# Mutating a minibinder against a Paenibacillus gamma-glutamylcyclotransferase family protein

The surface this binder covers is mostly loops, with a short stretch of helix, and mixes aromatic, aliphatic and charged side chains. It belongs to a gamma-glutamylcyclotransferase family protein from Paenibacillus.

Target sequence: MRNEKTHLLFVYGTLRLGESNHGLLEGSRCAVPEACIEGTLVDTGYGYPAVRQGTGRVYGEIYEIDEETLRRIDALEDYYGPGDPRNLYERVQTTAGTDRGDIPVLAYVSDRFAGASPIPSGDWRQYRKAKTS

Starting binder, 73 residues: SEEARRRLEELDRVLRELAEELMEMLESGMSKEEVAEIMYEVISEIMGMGLSEEEREMVREHERFLKKMIKNF

Modelled complex:
């Protein structure tokens, strides 16, 4: 096993603690439990969120992940490489705000959900919990 | 054309209704495999209709969204 490189991944949706896909991160350290990125959080209408370009704030968590975990999450998010027309989500490098300053992170974002409703709070877990009550 | 646009809007509505039904099946405890099979059967039936190229593209796009919906559950 020669998986020495790690990445910081910002998660805001189904990968967050307590969400359906969090199991993919159970071998990974949570580096920052409360962080945010710039963008507009939207409800896709299919039970999962997306972030599109925008000036809003999106809340989430940062995990330190290895290359194998990154490949599994790429598959989950239908990411095939930079700019591939098959991509459902694009994996980008961006800046996350934390209580200790800004840090570079990876995030999965998507503009494919045109017309999706914004989530004004920027917090998918809070929003999803409110919808099920 | 106006008719083409109306047909696309109706197809979009049908596909979003399918998403709601599939989610209800998942929430009721039906397995992901069973729900995926139902999704593929309905998509195949829709694709077997006399669809325009634009309509087919819409169906393919929604199929991607539905597959992720099931995967994420």
């Amino acid at each position: 096993m020669r998986n020495e490189k790690t990445h910081l991944l910002f998660v805001y949706g189904t990968l967050r603690l307590g969400e359906s896909n969090h199991g993919l991160l159970e071998g990974s350290r949570c580096a920052v439990p409360e962080a945010c990125i710039e963008g507009t959080l939207v409800d896709t209408g299919y039970g999962y969120p997306a972030v599109r370009q925008g000036t809003g704030r999106v809340y989430g968590e940062i995990y330190e992940i290895d290359e194998e975990t990154l490949r599994r999450i790429d598959a989950l998010e239908d990411y095939y490489g930079p700019g591939d027309p098959r991509n459902l989500y694009e994996r980008v490098q961006t800046t996350a705000g934390t209580d200790r300053g800004d840090i570079p992170v990876l995030a999965y974002v998507s503009d494919r959900f045109a017309g999706a409703s914004p989530i004004p709070s920027g917090d998918w877990r809070q929003y999803r919990k409110a919808k099920t009550s | 054309s106006e008719e083409a646009r109306r047909r696309l809007e109706e197809l979009d509505r049908v596909l979003r209704e399918l998403a709601e039904e599939l989610m209800e099946m998942l929430e009721s405890g039906m397995s992901k495999e069973e729900v995926a099979e139902i999704m593929y059967e309905v998509i195949s039936e829709i694709m077997g209709m006399g669809l325009s190229e634009e309509e087919r593209e819409m169906v393919r796009e929604h199929e991607r969204f539905l597959k992720k919906m099931i995967k994420n559950f």

All structures and binding changes here come from computation, and none was measured. Each mutant changes one binder residue in the reference, the best design so far.

## K71R

Q: K71, on helix 3, rests against target L76, hydrogen-bonds to the A75 and L76 backbones and forms a salt bridge with D78. What does arginine do?

A: It is expected to enhance affinity and joins the reference. Arginine keeps these contacts except the bond to target A75, so they do not explain the gain.

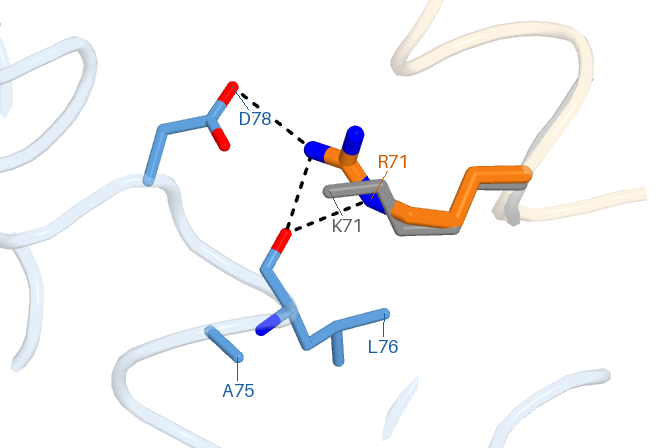
K71R near target A75, L76 and D78, with the old side chain gray, the new one orange and target residues blue. In every panel, a dashed line is a polar contact in that particular model; only those that persist from model to model count as bonds in the text.

## K68V

Q: K68, on helix 3, lies against target Y48, L88 and Y89, pairs with E77 and hydrogen-bonds to the L76 backbone. How does valine compare?

A: Predicted affinity is much lower. Valine touches only target Y48 and L88, probably lacking the reach and charge for the rest.

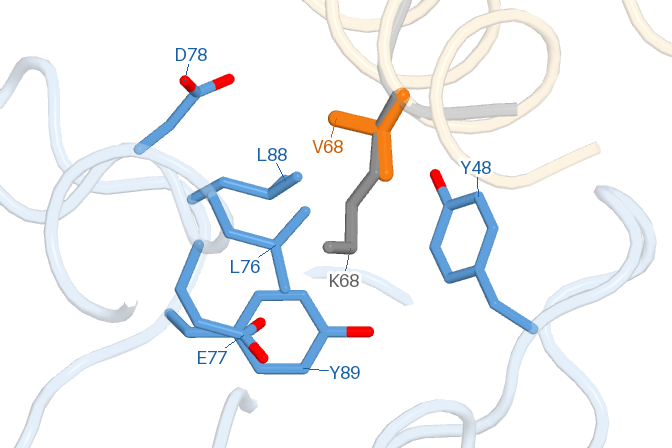
K68V with target Y48, E77, L88 and Y89.

## F73H

Q: F73, the binder's terminal loop residue, grazes target S20. What happens with histidine?

A: The mutation is predicted to be neutral and is not kept. Histidine makes no lasting target contact, but there was little to lose.

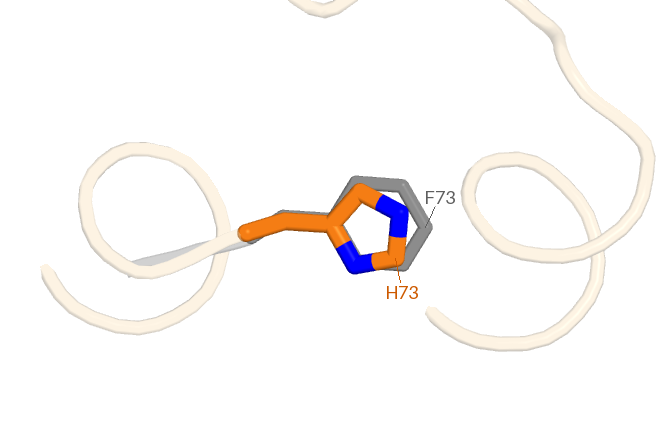
F73H, with no target residue close enough to draw.

## F65S

Q: F65, on helix 3, sits against target Y46, L88 and F113, and its backbone hydrogen-bonds to Y48. How does serine fare?

A: It is predicted to weaken binding greatly. The backbone bond and target Y46 contact survive, but serine seems too short to reach L88 and F113. Binder R64 also leaves target L88.

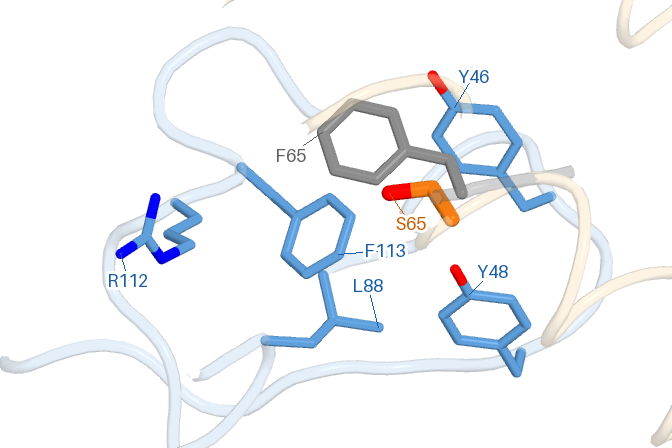
F65S with target Y46, Y48, L88 and F113.

## N72H

Q: N72, ending helix 3, touches target T14 and hydrogen-bonds to N21 and, through its own backbone, S20. What does histidine change?

A: Predicted affinity is far lower. Histidine trades all three contacts for target L76, which binder R71 releases. The ring may be too bulky here.

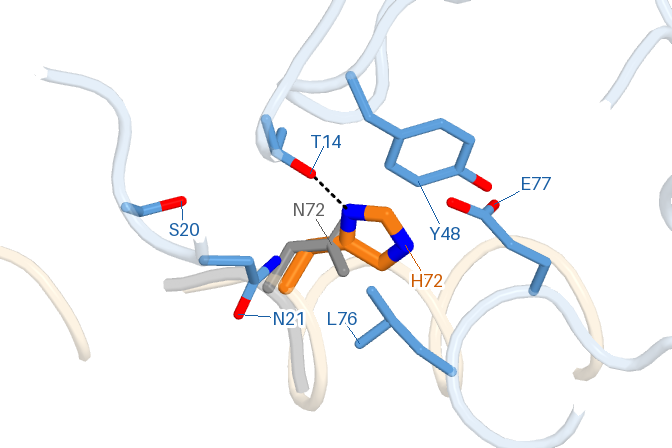
N72H with target T14, S20, N21 and L76.

## F73L

Q: What if leucine replaces F73, which only brushes target S20?

A: This is expected to reduce affinity. Leucine has no stable target contact. Binder M23 gains target Y46, while binder R64 and R71 lose packing against target L88 and L76, so the cost may be indirect.

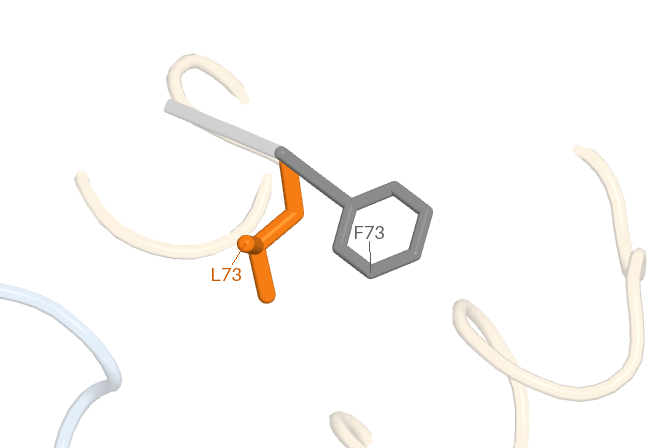
F73L, with no target residue within drawing range.

## R16E

Q: R16, on helix 1, lightly touches target T44, Y46 and A114. What follows from reversing its charge?

A: The mutation is predicted to be deleterious. Glutamate holds no target contact, and binder R64 slips off target L88. Such small changes leave the cause unclear.

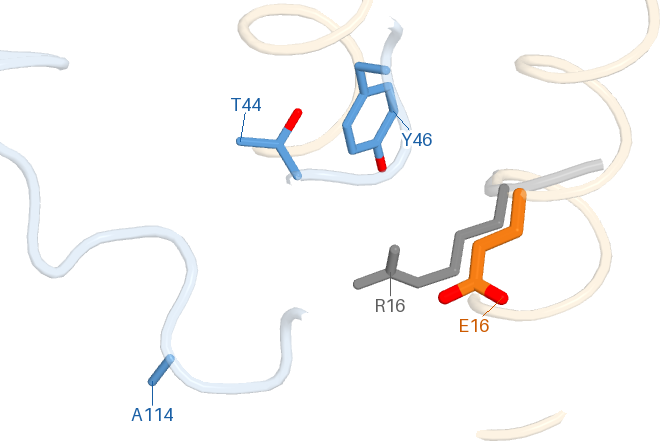
R16E with target T44, Y46 and A114.

## M69E

Q: M69, on helix 3, lies against target Y46. How does glutamate compare?

A: It is expected to reduce affinity sharply. The binder cannot be placed reliably, so its new contacts are unknown. Burying a charge beside the aromatic ring is plausibly costly.

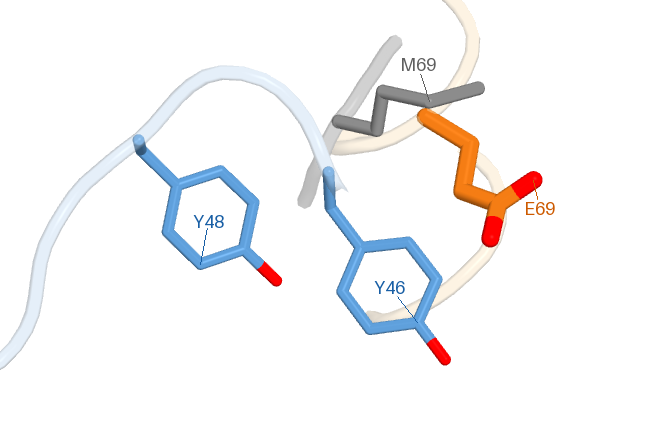
M69E with target Y46 and Y48.

## A19G

Q: A19 meets target Y46 from helix 1. What does removing its methyl group do?

A: Predicted affinity is lower. Glycine loses that contact and may also make the helix less stable.

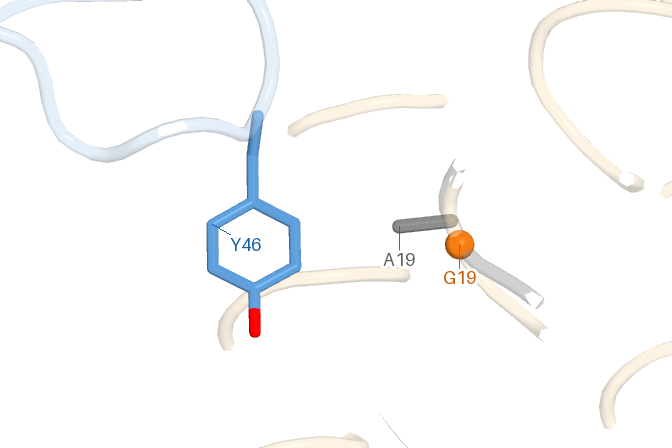
A19G with target Y46.

## F65M

Q: How does methionine fare in place of F65, among target Y46, L88 and F113?

A: It is predicted to weaken binding. Methionine keeps the same partners, but binder R64 loses its bond to the target R86 backbone, and binder R71 its packing against target L76. These indirect losses may be responsible.

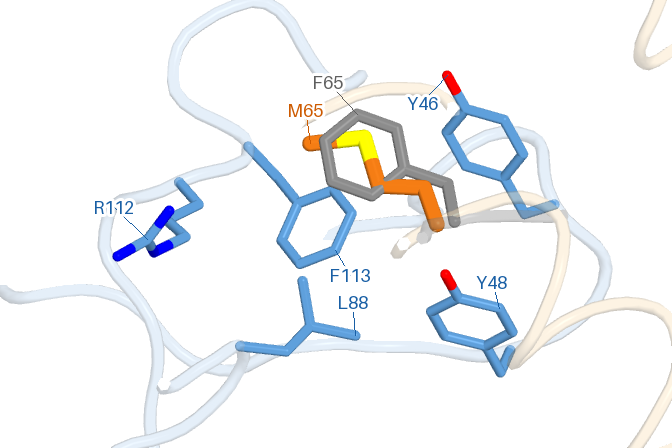
F65M with target Y46, L88 and F113.

## R64Y

Q: R64, on helix 3, hydrogen-bonds to the target R86 and N87 backbones, touches L88 and lies near the like-charged R112. What does tyrosine do?

A: It is predicted to be strongly deleterious. Tyrosine keeps target L88 and touches and hydrogen-bonds to D78, but loses both backbone bonds. That loop probably prefers a flexible, positive donor.

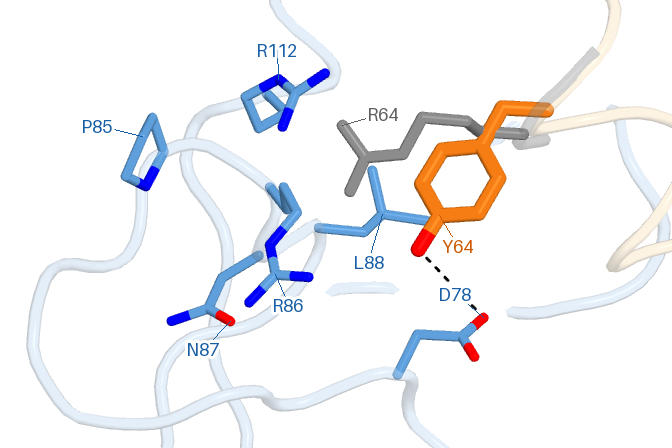
R64Y with target D78, R86, N87 and L88.

## N72Q

Q: N72 engages target T14, S20 and N21. What if it grows by one methylene?

A: Glutamine is expected to reduce affinity. It leaves all three for target Y48, and binder R71 loses packing against target L76. The longer amide apparently overshoots the site.

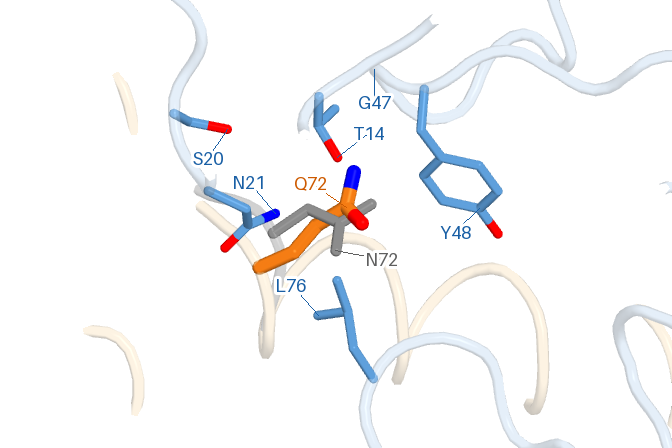
N72Q with target T14, S20, N21 and Y48.

## M69Y

Q: M69 contacts only target Y46. What happens with an aromatic ring here?

A: Predicted affinity is lower. Tyrosine adds target G47 and Y48, and other contacts form, including a salt bridge from binder R64 to target D78. However, binder N72 loses its bonds to target S20 and N21, suggesting that the ring shifts the helix.

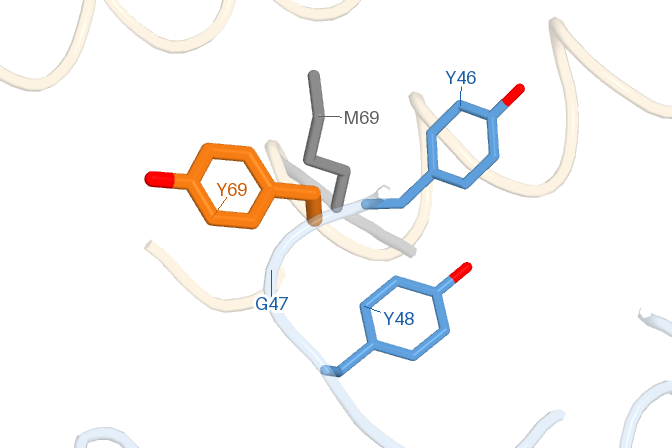
M69Y with target Y46, G47 and Y48.

## K68M

Q: K68 runs past target Y48, L88 and Y89 to pair with E77. How does an uncharged chain of similar length fare?

A: Methionine is predicted to weaken binding. It touches all four but loses the salt bridge and the bond to the target L76 backbone. Alongside valine's larger loss, this suggests that both length and charge matter.

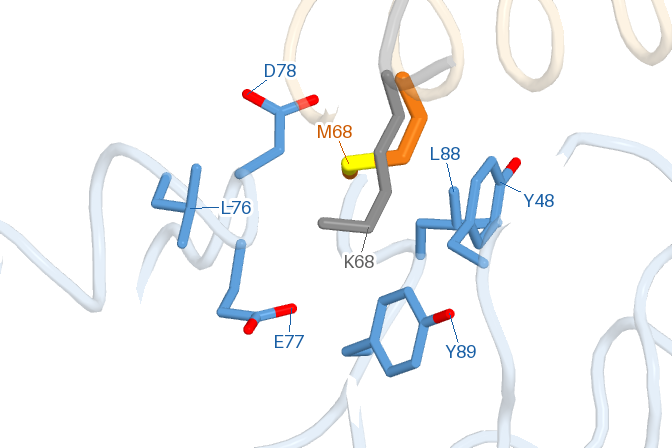
K68M with target Y48, E77, L88 and Y89.

## N72T

Q: What if threonine takes N72's place beside target T14, S20 and N21?

A: The mutation is predicted to be beneficial and joins K71R in the reference. Threonine preserves all three contacts, though binder K68 loses its bond to the target L76 backbone. A compact polar residue seems to fit, but the contacts do not show why threonine beats asparagine.

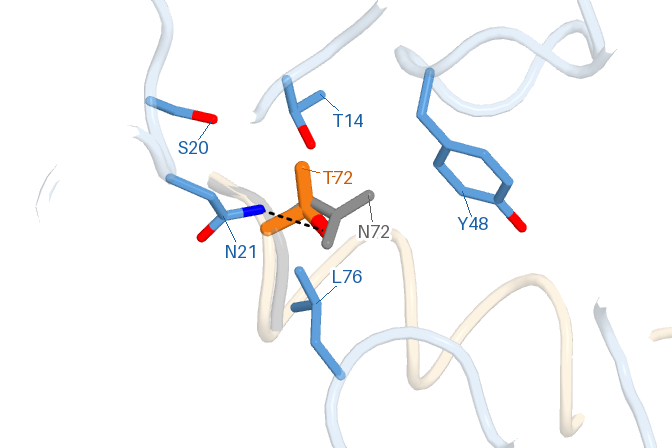
N72T with target T14, S20 and N21.

## F65K

Q: F65 now touches target Y46, L88, R112 and F113, with its backbone bonded to Y48. How does lysine compare?

A: It is predicted to strengthen binding and is carried forward. Lysine keeps every contact and adds a hydrogen bond to the target R112 backbone. Its long stem probably supplies the packing serine lacks, and its amine a bond that methionine cannot donate.

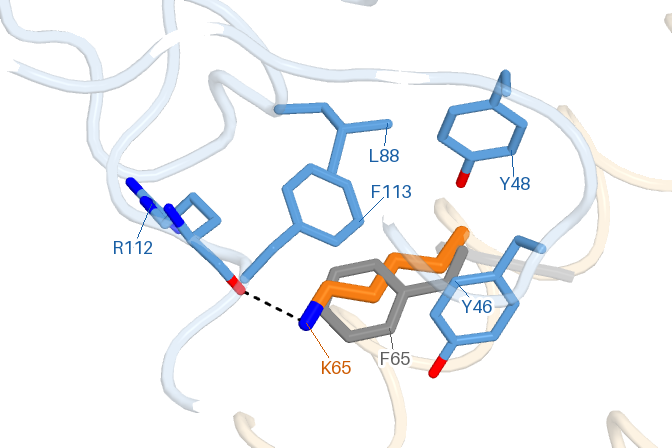
F65K with target Y46, L88, R112 and F113.

## L66M

Q: L66, on helix 3, leans on target Y46. What does methionine change?

A: Predicted affinity is about the same, and leucine stays. Methionine only skims target Y46, suggesting that this contact tolerates some loosening.

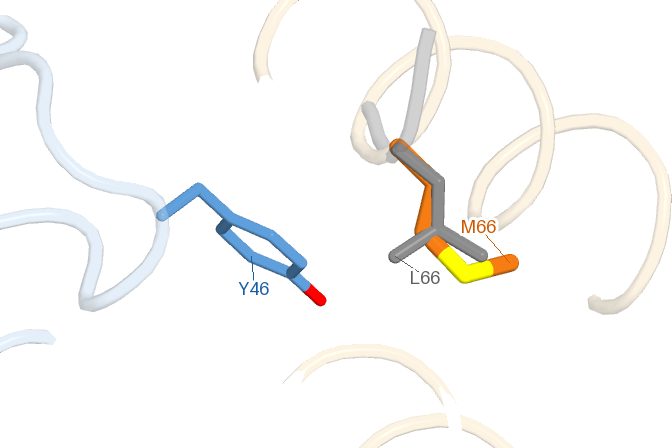
L66M with target Y46.

## R64K

Q: R64 now touches target R86, bonds to its backbone and remains near R112. What happens with lysine?

A: It is predicted to be neutral, so the reference stands. Lysine retains just the bond to the target R86 backbone, which may be the interaction that matters most here.

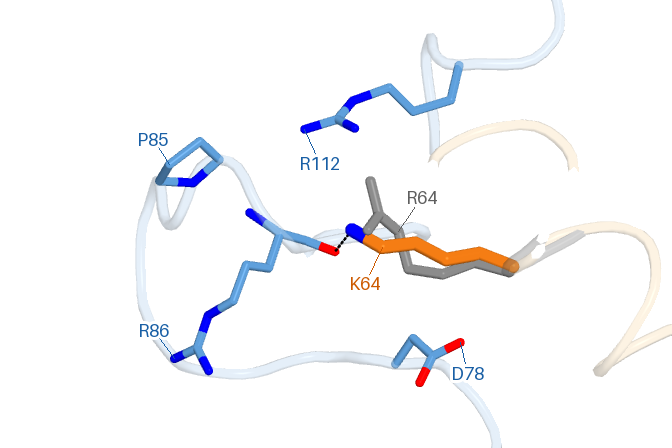
R64K with target R86 and R112.

## E61I

Q: E61, on helix 3, forms a salt bridge with target R112. How does isoleucine fare?

A: Little change in affinity is expected, and glutamate stays. Isoleucine rests against target R112, while binder R64 moves away from that like charge and touches target D78. These changes may offset the lost bridge.

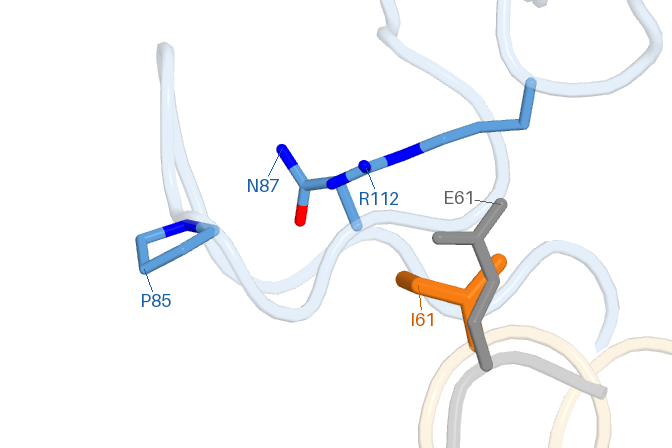
E61I with target P85, N87 and R112.

## K71R+N72T+F65K

The best design carries these three mutations. Its predicted affinity is much higher than the starting binder's, and its interface is modelled with confidence.

Final sequence: SEEARRRLEELDRVLRELAEELMEMLESGMSKEEVAEIMYEVISEIMGMGLSEEEREMVREHERKLKKMIRTF

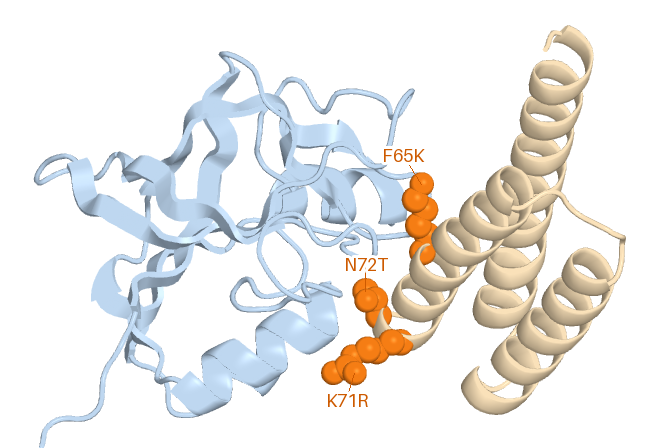
The final complex, with the target pale blue, the binder pale orange and the K71R+N72T+F65K side chains as orange spheres.

The predictions favor an interface carried by binder helix 3, with nonpolar A19 (from helix 1), L66 and M69 around target Y46. They favor long, positive side chains at four binder positions: lysine at 65 to pack and bond to the target R112 backbone, lysine at 68 to reach target E77, arginine or lysine at 64 for the target R86 backbone, and arginine at 71 against target L76. Binder position 72 does best small and polar, with threonine beside target T14, S20 and N21.

Binder positions 61 and 66 show some latitude. The predictions disfavor short side chains at 65 and 68, methionine at either, larger residues at 72, tyrosine at 64 or 69, glutamate at 16 or 69, glycine at 19 and leucine at 73.